The target is an HdeA/HdeB family protein from Asticcacaulis.

Target sequence: MFGRLVMGMMLVAGAAQAQTAVPPAPVPQSSKQELEEFAKGCAAVYLMAADTAKGDDLSQAMVRGASTVDYYRQSTGLTAEQVNQAITDMRDRLTERLARNPQPSLKELRANCDAAFSRAGG

Starting nanobody, numbered sequentially along the chain: EVQLVESGGGLVQPGGSLRLSCAASDYTFSGYIMGWYRQAPGKGREFVAAIFPDGSTYYADSVKGRFTISRDNSKNTVYLQMNSLRAEDTAVYYCAAFRTGPRVKHYWGQGTQVTVSS

The predicted pose of the binder on its target:
Amino acid sequence: MFGRLVMGMMLVAGAAQAQTAVPPAPVPQSSKQELEEFAKGCAAVYLMAADTAKGDDLSQAMVRGASTVDYYRQSTGLTAEQVNQAITDMRDRLTERLARNPQPSLKELRANCDAAFSRAGG
Amino acid sequence: EVQLVESGGGLVQPGGSLRLSCAASDYTFSGYIMGWYRQAPGKGREFVAAIFPDGSTYYADSVKGRFTISRDNSKNTVYLQMNSLRAEDTAVYYCAAFRTGPRVKHYWGQGTQVTVSS
């Protein structure tokens, strides 16, 4: 699933100076490390979104989050504990960043992750 | 660390029923969101159902009305009752456990095969 996301990911020209906890959407030539950082960021974003989501939105967040975590684990070769720690650390950094500077919002960060899944087509 | 073990898979005719079980090794089971996911050959893993610690449940549209997720915290077990099975339900079914708390905990089982064929 996530490998198809790489092929479908859209290039979005963004402000280079914006510091976010979530990496920018990958470009077509993204390195393995860049894709892993994007996946770690999106896993954290989806997990945070699931805390308040309901109905179909919750289902989507859980599916995409689980798929993103699975990609991160397979790509990095990390143990479950190491993956859980990495995503916990990312979630905590993102929570702190949103508390200091709410822009981009969690909704906007999630939209970047969702765009990657939309391009995969299934 | 949580270990998840699925059971109850097998071969069943269309229209039949199966009940999947997922036993968790961790006594803190009651605090986890438990879910079922499935993966058909050549496809990505897809969401089937989830049950939250407060008992609320969520289902994929493709299984609503046919599948029921439930949990028994005294046995550290989550169940998926699958009724009115169809060929498109054929997949490996995975149990997953998720908790955000002070530390994110996310675990997968190794899966159990469900085959629906005439």

All structures and binding outcomes here are computed, and none has been measured.

## Candidate 1: Y58I/V104A

Y58I in CDR2 with V104A in CDR3 is predicted to be deleterious, so the starting design remains the template. There, binder Y58 rests on target G55, and binder V104 against target L47 and T88. Alanine probably leaves that patch underfilled, but the candidate cannot be placed reliably, and either substitution could be responsible.

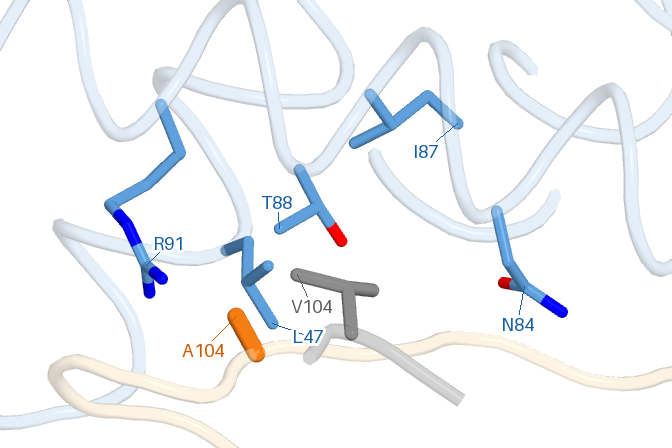
V104A, with the old side chain gray, the new one orange, and target L47, N84, I87, T88 and R91 blue. Dashes in these pictures mark polar contacts in a single prediction; the description keeps to bonds found in a majority of the models.

## Candidate 2: I33M/Y58R

Pairing I33M in CDR1 with Y58R is predicted to be beneficial, and both enter the template. Methionine keeps the contact with target M62 and adds V63, while arginine trades target G55 for S59 and Q60. Both flexible side chains may fit this helix better, though their contributions cannot be separated.

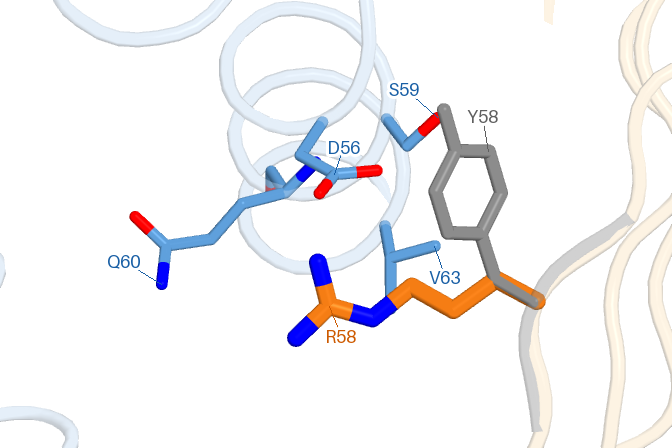
Y58R near target D56, S59, Q60 and V63, with the old binder laid onto the new pose.

## Candidate 3: V104S

On its own, V104S is predicted to be deleterious. Valine lies against target L47, I87 and T88, with a backbone hydrogen bond to T88; serine retains only L47. Contacts also shift elsewhere, but a small polar group likely suits this largely hydrophobic patch poorly. Valine stays.

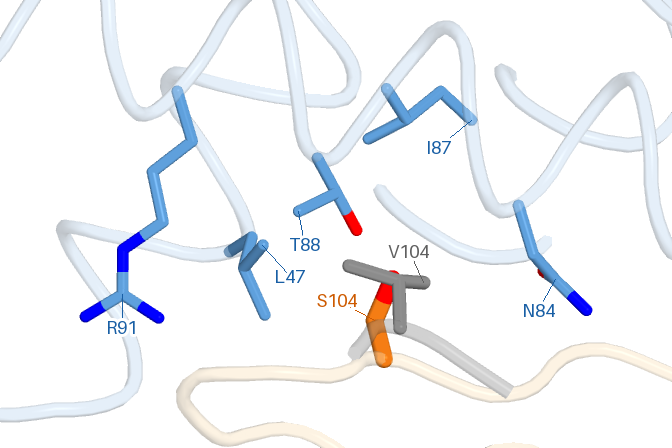
V104S beside target L47, I87 and T88.

## Candidate 4: F52Y/P102V

The combination of F52Y in CDR2 and P102V in CDR3 is predicted to be deleterious and is dropped. Tyrosine still meets target S59 and M62, adding a hydrogen bond to the S59 backbone, and valine preserves proline's backbone bond to target R91. The cost may lie elsewhere, as binder Y37 loses target S67 and binder R58 loses target Q60.

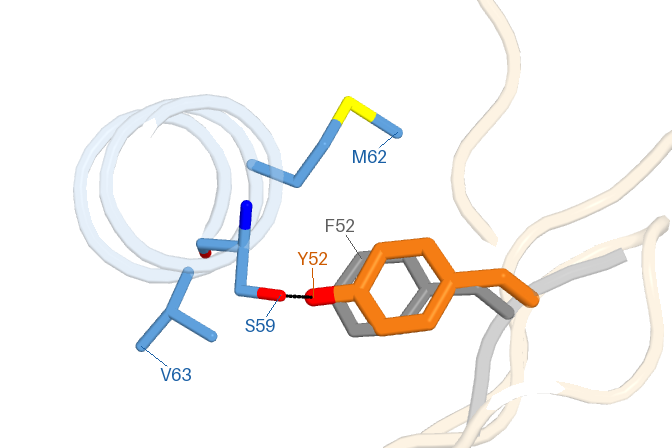
F52Y beside target S59, M62 and V63.

## Candidate 5: F52K/H106F

F52K with H106F in CDR3 is predicted to be neutral, leaving the template unchanged. Lysine contacts target L58 instead of S59 and M62. Phenylalanine keeps histidine's contacts with target A66 and V69 and its backbone bond to N84, but loses D70. Both may be tolerated, or their effects may cancel.

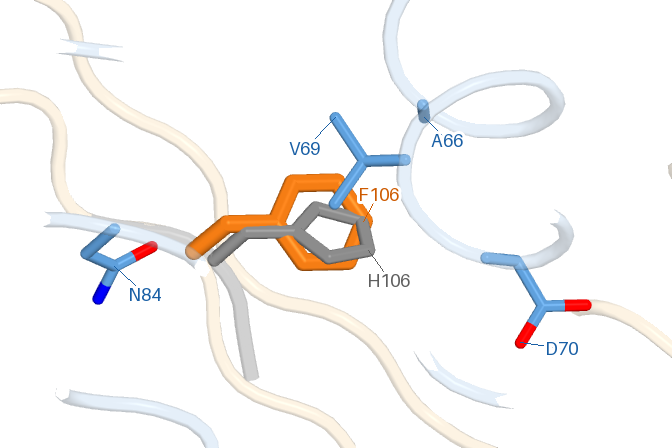
H106F among target A66, V69, D70 and N84.

## Candidate 6: P102L/V104K

The CDR3 pair P102L/V104K is predicted to be strongly deleterious and is discarded. In the template, these positions make backbone hydrogen bonds to target R91 and T88. No dependable pose emerges, but lysine plausibly forces a charge against hydrophobic target L47 and I87, near the positive R91. Losing proline's rigidity could also contribute.

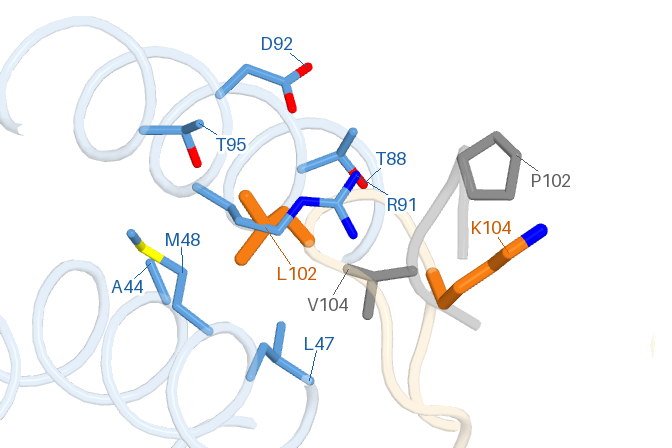
P102L/V104K laid onto the earlier design's pose, near target L47, M48, T88 and R91.

## Candidate 7: R103T

R103T in CDR3 is predicted to be beneficial and is carried forward. Arginine's hydrogen bond to target Q85 disappears, and threonine only grazes target T88 and R91, so local contacts do not explain the gain. The effect may be indirect: binder E46 now meets target M1, and binder T100 meets target M62.

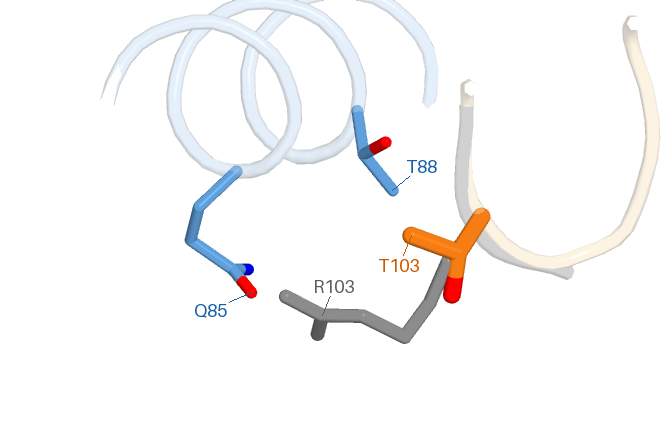
R103T near target Q85 and T88.

## Candidate 8: R58L/Y107D

Together, R58L and the CDR3 substitution Y107D are predicted to be strongly deleterious; neither is kept. Template R58 forms a salt bridge with target D56 and a hydrogen bond to S59, while binder Y107 rests on target A80 and bonds to E81. The candidate's placement is uncertain, but repulsion between the new aspartate and target E81 could compound the loss of arginine's polar contacts.

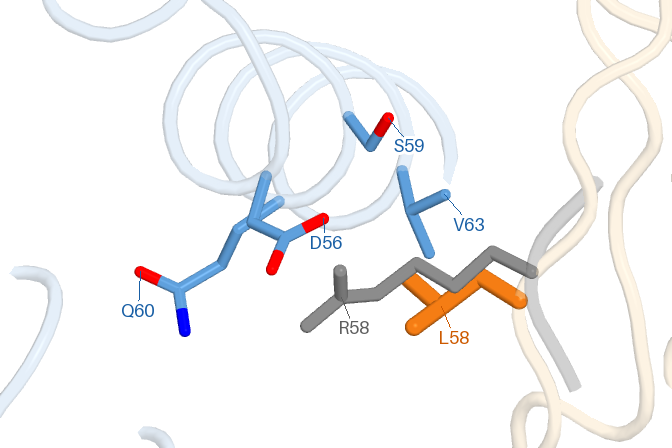
R58L beside target D56, S59, Q60 and V63.

## Candidate 9: F52I/H106Y

F52I/H106Y is predicted to be beneficial and becomes the template. Isoleucine adds target L58 to the existing S59 and M62 contacts. Tyrosine preserves histidine's contacts and gains a hydrogen bond to target D70, which the side chain of phenylalanine cannot offer. That hydroxyl is an appealing explanation, but better packing at binder position 52 could matter as much.

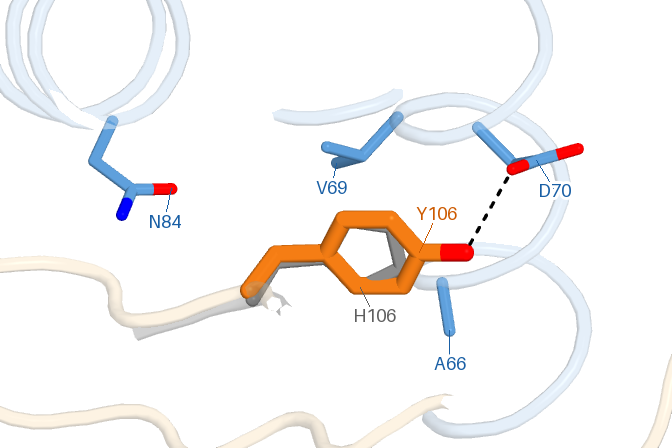
H106Y among target A66, V69, D70 and N84.

## Candidate 10: D54T/R58S

In CDR2, D54T/R58S is predicted to be neutral, and the template stands. Either residue at binder position 54 only brushes target L58. Serine gives up the salt bridge to target D56 and the hydrogen bond to S59, suggesting that these contribute less than their appearance implies.

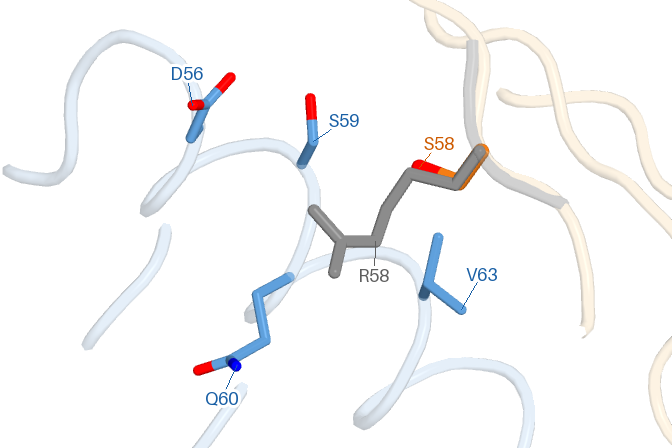
R58S beside target D56, S59, Q60 and V63.

## Candidate 11: V104I

The conservative V104I is predicted to be neutral and is not adopted. Like valine, isoleucine contacts target L47, I87 and T88 and keeps the backbone bond to T88. Its extra carbon finds no new partner.

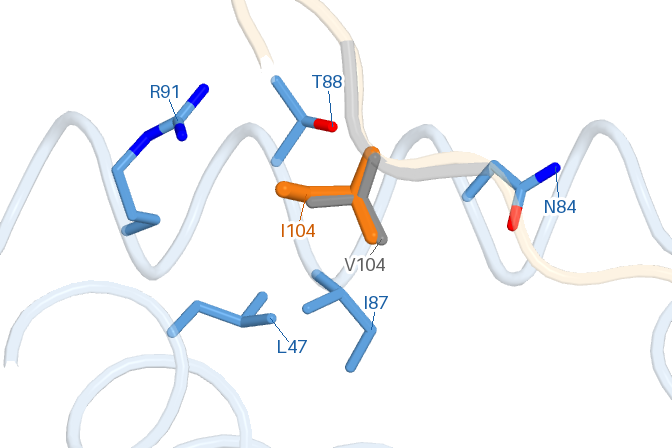
V104I beside target L47, I87, T88 and R91.

## Candidate 12: F98L/T100R

Changing CDR3 by F98L/T100R is predicted to be beneficial, and the template takes both substitutions. Leucine retains target L47 and A66 but releases M62. Whereas threonine touches target L47, arginine lies against A50 and M62 and hydrogen-bonds to the A50 backbone. This redistribution apparently outweighs losing binder P102's bond to target R91 and binder V104's packing against target T88.

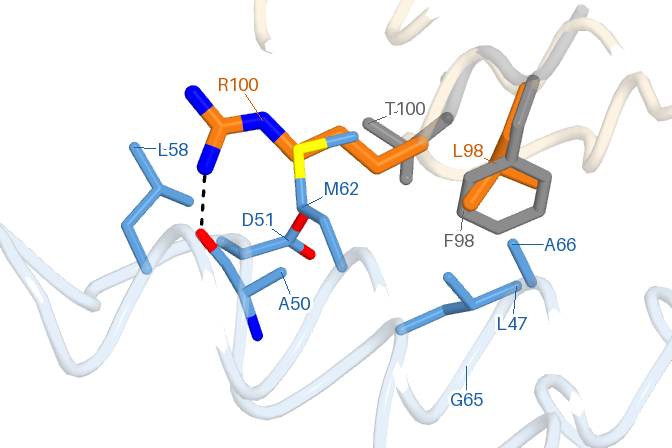
F98L/T100R near target L47, A50, M62 and A66.

## Candidate 13: V104I

Repeated on this template, V104I is predicted to be beneficial and is kept. Isoleucine holds valine's contacts and also reaches target R91, to which binder P102 regains its backbone bond. Binder R100 adds target L47 and exchanges its bond to target A50 for a salt bridge with D51. Only F98L/T100R distinguishes this background from that of candidate 11, so the extra carbon's value seems to depend on its loop neighbours.

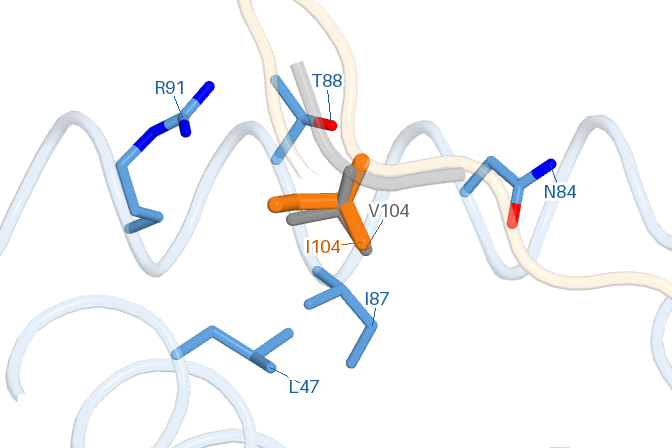
V104I beside target L47, I87, T88 and R91.

## Candidate 14: I52Q/P102W

I52Q/P102W is predicted to be deleterious and is set aside. Isoleucine sits against target L58, S59 and M62, whereas glutamine merely skims the latter two. Tryptophan maintains the backbone bond to target R91. Lost hydrophobic packing is a likely cause, although replacing proline may also cost something.

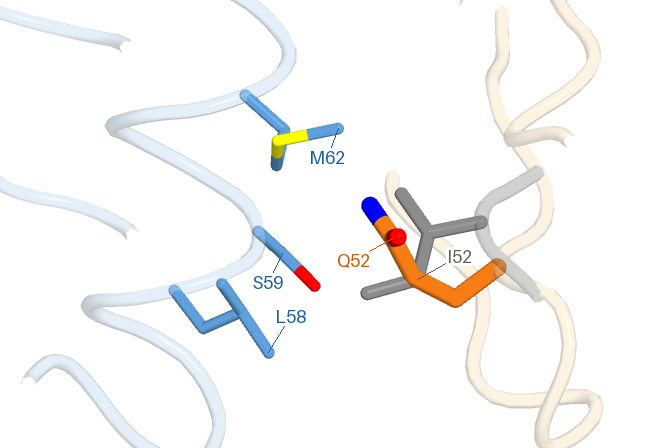
I52Q beside target L58, S59 and M62.

## Candidate 15: R58K/T103V

The effect of R58K/T103V is predicted to be neutral, so the template holds. Lysine still touches target S59 and V63 but, despite its charge, makes no salt bridge to D56. Valine, like threonine, hardly engages target T88 and R91.

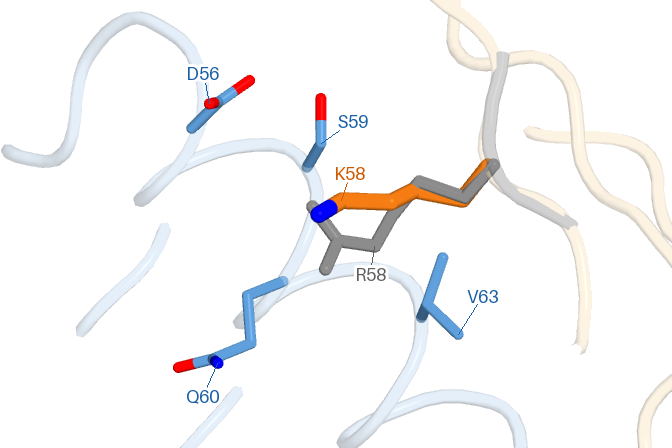
R58K beside target D56, S59, Q60 and V63.

## Candidate 16: R58Q

R58Q alone is predicted to be neutral, and arginine stays. Glutamine retains packing against target S59 and V63 without arginine's polar bonds, while binder S56 picks up a hydrogen bond to target S59. The salt bridge to target D56 therefore appears dispensable here.

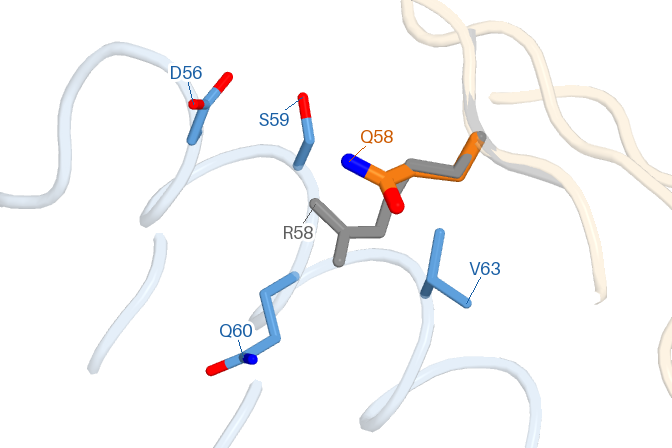
R58Q beside target D56, S59, Q60 and V63.

## What the predictions favor

The best design is candidate 13, predicted to bind far better than the start and carrying I33M/F52I/Y58R/F98L/T100R/R103T/V104I/H106Y.

Its sequence: EVQLVESGGGLVQPGGSLRLSCAASDYTFSGYMMGWYRQAPGKGREFVAAIIPDGSTRYADSVKGRFTISRDNSKNTVYLQMNSLRAEDTAVYYCAALRRGPTIKYYWGQGTQVTVSS

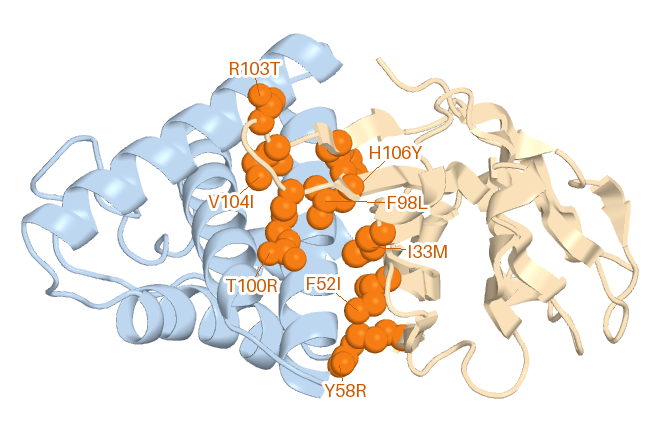
The whole final complex, with the target pale blue, the binder pale orange and side chains that differ from the start as orange spheres.

The clearest predicted preference is for a branched hydrophobic residue at binder position 104, against target L47 and I87. Around it, the CDR3 backbone hydrogen-bonds to target N84, T88 and R91, and threonine is favored over arginine at binder position 103.

The predictions also favor nonpolar binder M33, I52 and L98 over the surface formed by target L47, L58, M62, V63 and A66, with binder R100 and Y106 supplying partners for target D51 and D70. These all arrive in paired substitutions, so their individual worth is uncertain. Binder position 58 is permissive: glutamine substitutes for arginine, and serine and lysine appear in neutral pairs.

The predictions argue against small, polar or charged residues at binder position 104. With less certainty, since each occurs only in a pair, they also discourage replacing binder P102, placing glutamine or tyrosine at 52, or putting aspartate at 107.